# Design review of a minibinder against a Myxococcota ANTAR domain-containing protein

Target, an ANTAR domain-containing protein from Myxococcota: MTRPRDTSPEAWAIVCEGIRRMTPAQRVDRAISLTILVHGAALAQIRKDHPDEDDRTHRLRLAARIIDPETMRAAFGWPHD

Starting binder: SREEEELREIFATMLERGDQYRFLIFLYRLAKSRPEEMADYIYRVAARFARDIGNEELARIIEALHRVYQARQ

This is the structural model for those sequences.
């Protein structure tokens, strides 16, 4: 087990413990379920509301429903001004 | 490390089953739900993972998420 140099032993133990509490199968199921639940109806409505936009823009609009505006601008440069 | 490899396995599965936007939404929510030290570690592993698979655009986006996260702590 290799602790990053910028991480205290106490913080490292918390990180290791958090990761170890989930099995690989639980992590996959939880991630897929959360993604499907949040994304399905919203993406369908976005496509209906913006039929002339490309798939990338639809997915950015979906992300913007969950990720805050400042983060959206910093990470994606979106929305375009 | 084993913890890093387990986390990378989760990231790989998310990208394989979805796309980079769904992966980033997952990453954002995961980091937001954890203590600061764990969130920092998760963002660093995610950015390294993206570079290791050759996706520099994704790595840059993850680093931007991380920078905004750090600014708010």
């Amino acid at each position: 087990m290799t602790r990053p140099r910028d991480t205290s032993p106490e913080a490292w133990a918390i990180v290791c413990e958090g990761i170890r509490r989930m099995t690989p199968a639980q992590r996959v199921d939880r991630a897929i379920s959360l993604t499907i639940l949040v994304h399905g109806a919203a993406l369908a409505q976005i496509r209906k509301d913006h039929p002339d936009e490309d798939d990338r823009t639809h997915r950015l609009r979906l992300a913007a429903r969950i990720i805050d505006p400042e983060t959206m601008r910093a990470a994606f440069g979106w929305p375009h001004d | 490390s084993r913890e890093e490899e387990e986390l990378r396995e989760i990231f790989a599965t998310m990208l394989e089953r979805g796309d980079q936007y769904r992966f980033l939404i997952f990453l954002y929510r995961l980091a937001k739900s954890r203590p600061e030290e764990m969130a920092d570690y998760i963002y660093r592993v995610a950015a390294r993972f993206a570079r290791d698979i050759g996706n520099e655009e994704l790595a840059r986006i993850i680093e931007a998420l991380h920078r905004v996260y750090q600014a708010r702590q």

All structures and changes in binding described here were predicted, not measured.

## M14F

With M14F in helix 1, the design outperformed the starting binder in silico. Methionine had rested against target A31 and T35, whereas phenylalanine covered target I32, T35 and I36. The binder shifted, giving up contacts from its E3 and E6 while its R17 gained a salt bridge to target D29. The broad ring probably suited this largely nonpolar face of the target helix. M14F was carried forward.

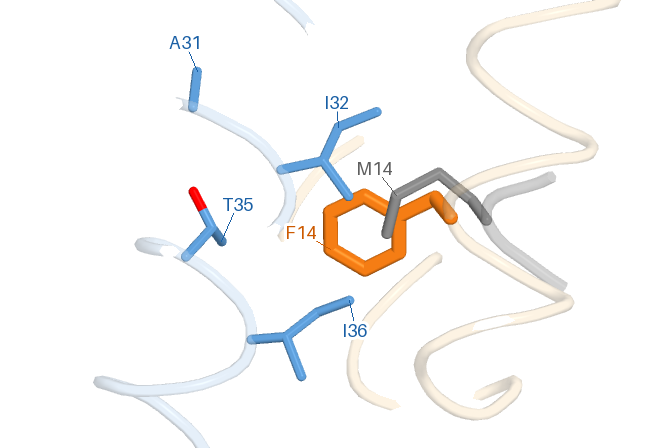
M14F beside target A31, I32, T35 and I36, with the old side chain gray, the new one orange and target residues blue. The close-ups each come from a single predicted structure, whose polar contacts are dashed; the description keeps to bonds found in a majority of the models.

## I61E

The helix 4 replacement I61E underperformed the best design so far by a wide margin in silico and was dropped. Like isoleucine, glutamate touched target F76, and it added salt bridges to target R56 and R59. However, the binder moved, separating its F14 from target I36 and its R17 from target D29. The new ion pairs apparently could not repay those losses or the cost of placing a charge against an aromatic ring.

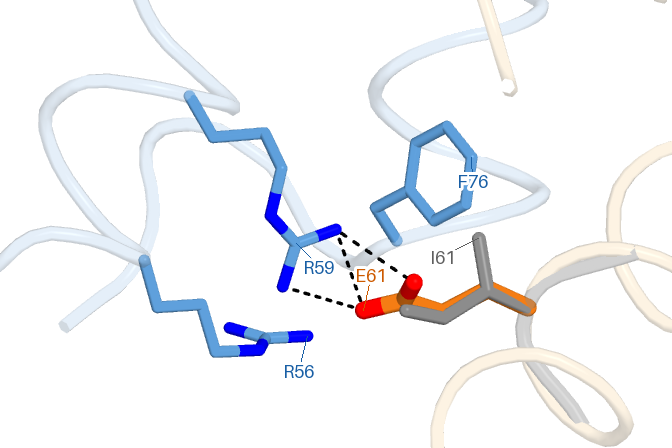
I61E near target R56, R59 and F76, with the old binder superimposed on the new pose.

## I25F

Carrying I25F in helix 2, the next design greatly underperformed in silico, so isoleucine stayed. Binder I25 had nestled among target H39, L62, A63 and I66. The variant could not be placed reliably on the target, leaving its contacts unknown. A rigid ring may simply have been too large for that space.

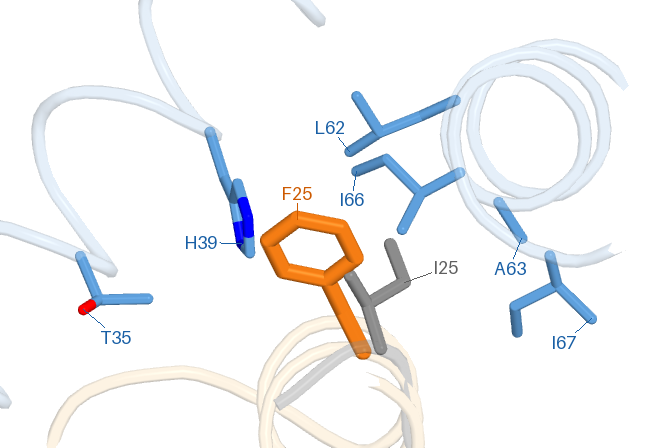
I25F overlaid on the earlier design's pose, among target H39, L62, A63 and I66.

## F14L

F14L, in helix 1, left the design underperforming heavily in silico. Leucine kept the contact with target I32 but fell short of T35 and I36, and binder R22 lost its hydrogen bond to the backbone of target I36. Since methionine and leucine both fared worse than phenylalanine, the ring's size or flat shape seemed to matter beyond hydrophobicity alone. Binder F14 was retained.

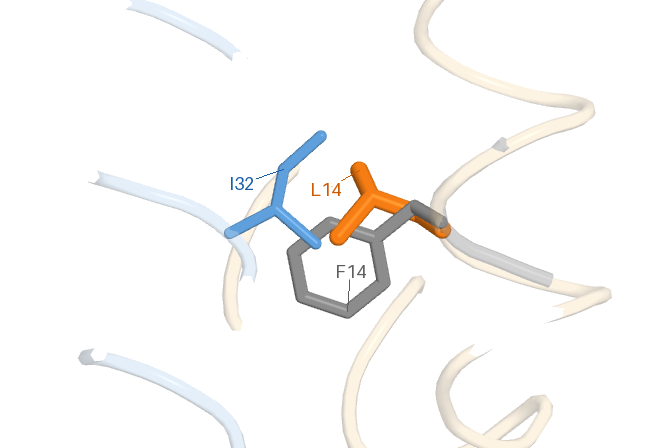
F14L beside target I32, with the old binder superimposed on the new pose.

## R17Q, R22E and I25Y

A design combining R17Q in helix 1 with R22E and I25Y in helix 2 underperformed severely in silico and was discarded. Binder R17 had bonded to target D29 and S33, binder R22 had met target I36 and H39, and binder I25 had filled the neighbouring nonpolar pocket. No dependable model of the new complex emerged. Tyrosine could have crowded the pocket, as suspected for phenylalanine, but the charge changes could also have been responsible.

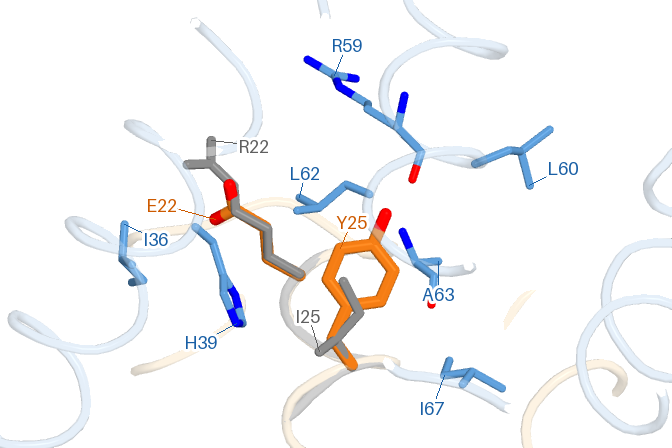
I25Y and R22E overlaid on the earlier design's pose, near target I36, H39, L62 and A63.

## R17K and I25Q

Together, R17K and I25Q markedly underperformed the best design so far in silico, and the pair was not adopted. The binder's position on the target became uncertain. Lysine preserved the positive charge that had paired with target D29, while glutamine brought a polar amide to a position that had faced target L62, A63 and I66. Chemistry made I25Q the likelier cause, although this design did not separate the two.

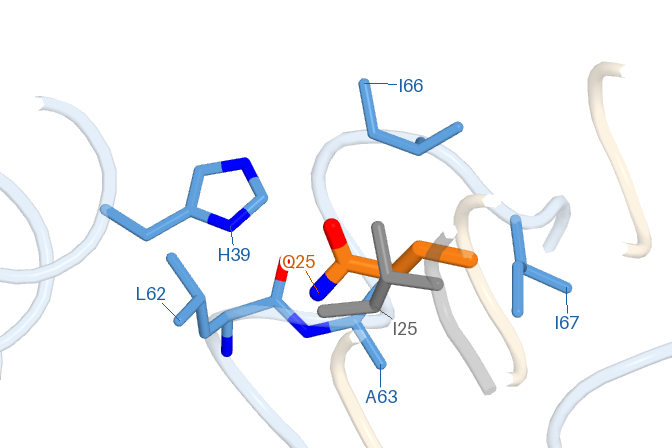
I25Q with target H39, L62, A63, I66 and I67.

## T13S, R17A and L24F

T13S and R17A in helix 1, joined by L24F in helix 2, gave a design that underperformed badly in silico. None was kept. The first two trimmed side chains that had reached target I32 and D29 respectively, and the third enlarged one that had leaned on target F76. Lost contact and crowding were both plausible, but without a trustworthy structure or single replacements the cause remained open.

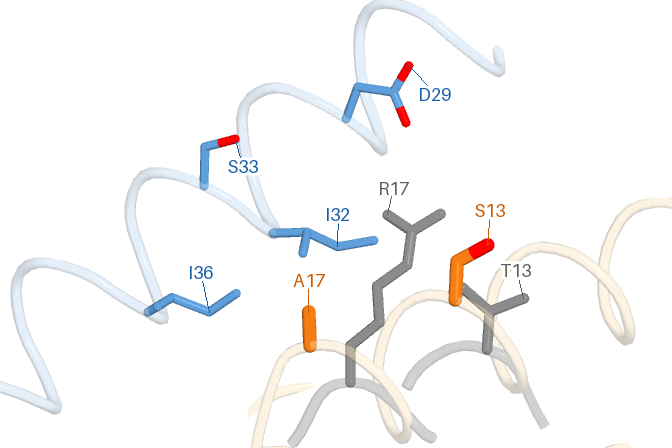
R17A and T13S with target D29, I32, S33 and I36.

## R17K and R22L

Pairing R17K in helix 1 with R22L in helix 2 produced a design that outperformed the best design so far in silico. Lysine kept the salt bridge to target D29 and exchanged a hydrogen bond to S33 for contact with I32. Leucine gave up arginine's bond to the backbone of target I36 and lay against I36 and H39. Added nonpolar contact may have outweighed the lost bonds, though neither replacement could be credited alone. Both were carried forward, and the tolerance of lysine strengthened the earlier suspicion of I25Q.

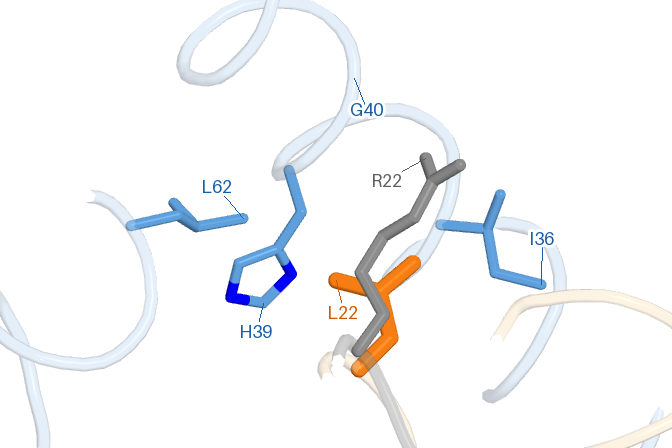
R22L with target I36, H39, G40 and L62.

## I25F in the binder carrying K17 and L22

Tried in the updated binder, I25F again underperformed by a large margin in silico and was rejected. Isoleucine had been touching target L62, A63 and I66, and phenylalanine once more left the binding arrangement unresolved. Shrinking nearby binder residue 22 had evidently not made the ring acceptable, which pointed to a limit set by the pocket itself.

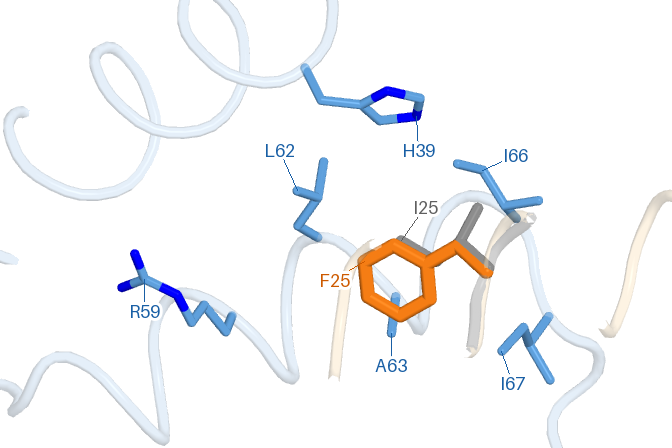
I25F overlaid on the earlier design's pose, near target H39, R59, L62, A63 and I66.

## Y28L

The design with Y28L in helix 2 strongly underperformed in silico, and tyrosine was kept. Binder Y28 had served a double purpose, lying against target I67 and hydrogen bonding to target D68. Leucine offered a shorter nonpolar side chain with no hydroxyl. Losing that reach and bond was a reasonable explanation, although the new complex was too uncertain to confirm it.

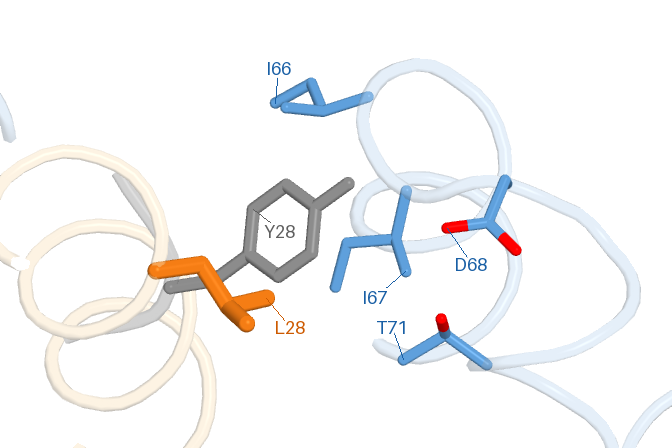
Y28L with target I66, I67, D68 and T71.

## I61V

In silico, the helix 4 replacement I61V roughly matched the best design so far. Valine touched target F76 as isoleucine had, and no other contact changed. The position seemed able to spare a carbon while the side chain remained nonpolar and branched near the backbone. With no clear gain, binder I61 stayed.

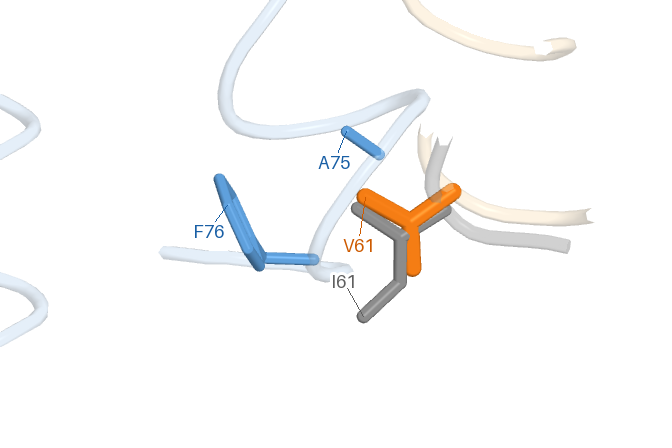
I61V beside target A75 and F76.

## Y28V

Y28V in helix 2 underperformed sharply in silico and was set aside. Valine had neither the ring that had met target I67 nor a group able to bond with target D68, and no credible placement of the binder resulted. Taken with Y28L, this suggested that a smaller aliphatic side chain could not stand in for tyrosine, without showing whether ring or hydroxyl mattered more.

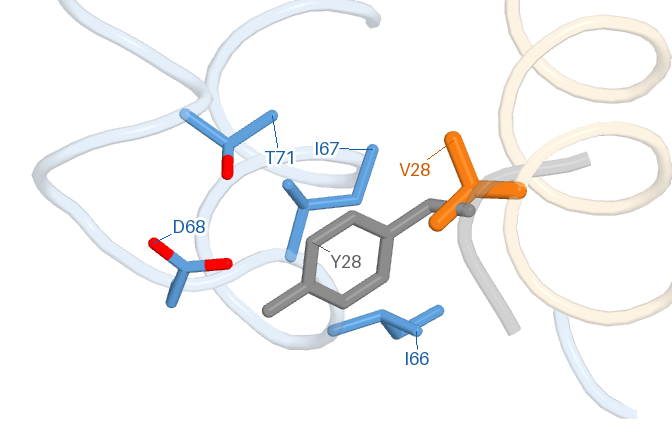
Y28V with target I66, I67, D68 and T71.

## L22Q

With L22Q in helix 2, the design outperformed the best design so far in silico and took its place. Glutamine preserved leucine's contacts with target I36 and H39 and added a hydrogen bond to H39. Nearby, binder I25 regained contact with target H39, and binder Y28 with target I66. A neutral polar group probably suited the histidine because it could bond to the ring as well as lie against it.

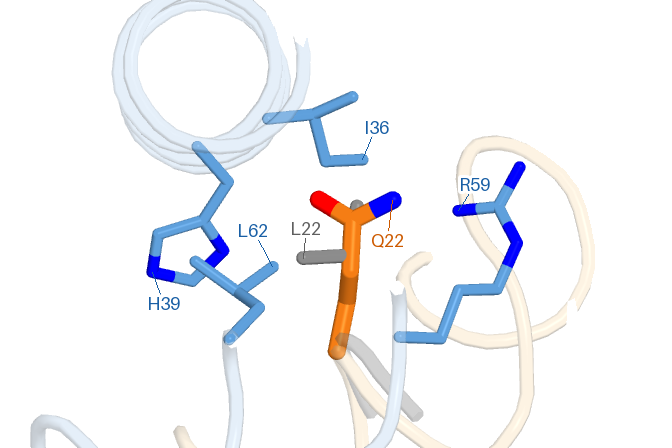
L22Q with target I36, H39, R59 and L62.

## A64S, L65I and R72L

Three helix 4 replacements, A64S, L65I and R72L, left the design about level in silico and were not adopted. Serine kept alanine's contact with target A75, and isoleucine added A75 to the existing contact with target T71. Leucine at binder position 72 only grazed target D68 and E70, where arginine had formed salt bridges. Those bridges may have contributed little, or their loss may have been offset by the other replacements.

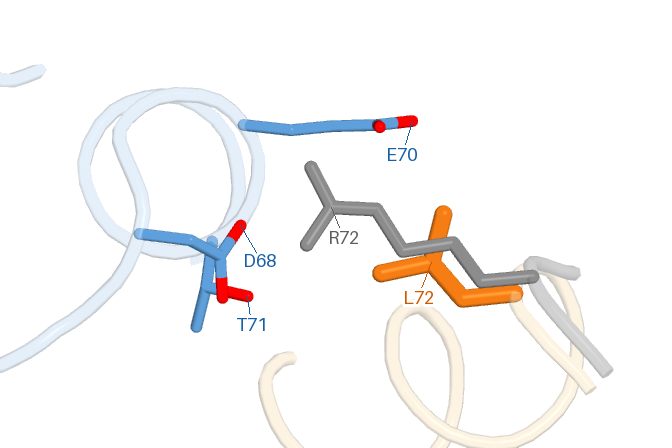
R72L near target D68, E70 and T71.

## D19Q, Q22T and L65M

The design combining D19Q in the loop after helix 1, Q22T in helix 2 and L65M in helix 4 outperformed the best design so far in silico. All three were carried forward. Binder residue 19 traded its salt bridge with target R59 for contact with target I36. Threonine maintained the hydrogen bond to target H39 but no longer reached I36, and methionine met target T71 as leucine had. Binder K17 gained contact with target I32 and I36, while binder F14 lost target T35 and I36. Repacking around target I36 may have helped, but no single replacement was isolated.

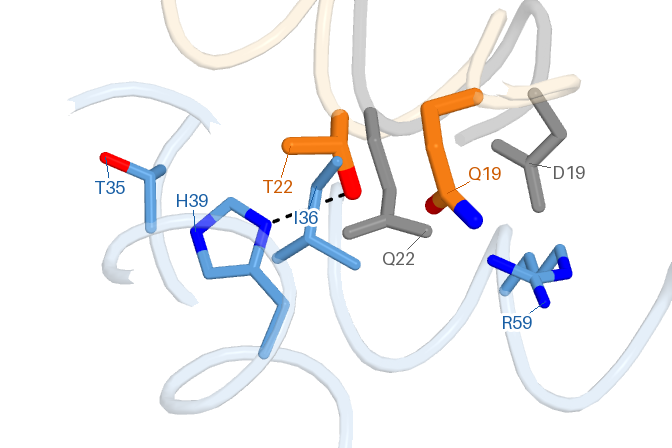
Q22T and D19Q with target T35, I36, H39 and R59.

## I61L

I61L in helix 4 underperformed in silico, so isoleucine remained. Leucine still touched target F76, but contacts changed elsewhere. Binder M65 reached target F76, binder Q19 moved from target I36 to R59, and binder T22 lost its hydrogen bond to target H39. Given that valine had been tolerated, branching close to the backbone may have helped seat the binder.

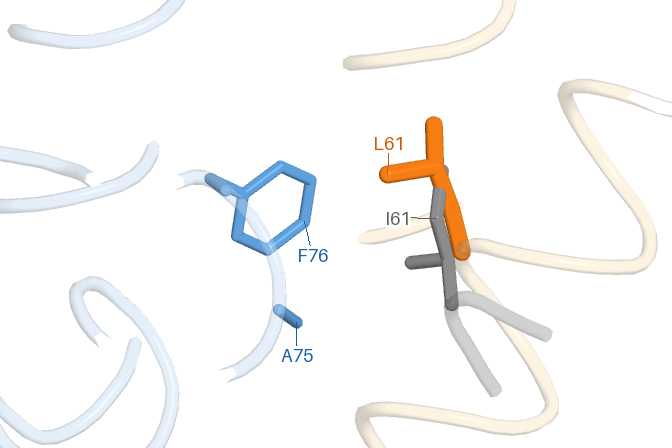
I61L beside target A75 and F76.

## L24I

The helix 2 replacement L24I underperformed the best design so far in silico and was not kept. Both isomers contacted target F76. Binder I10 and T22 gained contact with target V28 and I36 respectively, while binder R72 lost some contact with target D68. These small changes did not explain the result.

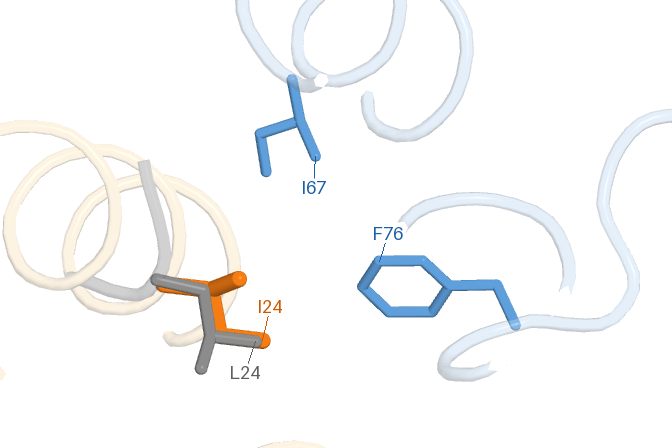
L24I beside target I67 and F76.

## The final design

The best design overall carried M14F, R17K, D19Q, R22T and L65M. It far outperformed the starting binder in silico, and its interface was predicted with confidence.

Final binder: SREEEELREIFATFLEKGQQYTFLIFLYRLAKSRPEEMADYIYRVAARFARDIGNEELARIIEAMHRVYQARQ

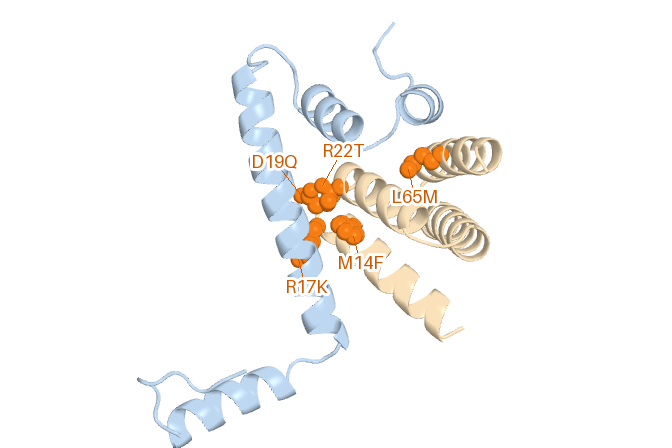
The whole final complex, with the target pale blue, the binder pale orange and side chains that differ from the start as orange spheres.

## What the predictions favored

Binder helix 2 formed the centre of the modelled interface. The predictions favored isoleucine at position 25, against target H39, L62, A63 and I66, and tyrosine at 28, against target I66 and I67 and bonded to D68. At 22 they favored a neutral hydrogen-bonding partner for target H39, such as glutamine or threonine. Binder Y21 contacted target R56, R59, L60 and F76 but was never varied.

On one flank, the predictions favored phenylalanine at binder position 14 against target I32, and every improved design kept a positive charge at 17 opposite target D29. On the other, target F76 was best served by leucine at binder position 24 and isoleucine or valine at 61. Binder positions 64, 65 and 72 appeared more tolerant, though they, like 19, were changed only in combination.

The predictions argued against an aromatic ring, and probably a polar group, at binder position 25, against smaller aliphatic residues at 14 and 28, and against glutamate at 61. Even exchanging leucine and isoleucine beside target F76 weakened predicted binding. Overall, they favored closely fitted nonpolar side chains with well-placed hydrogen bonds over additional salt bridges.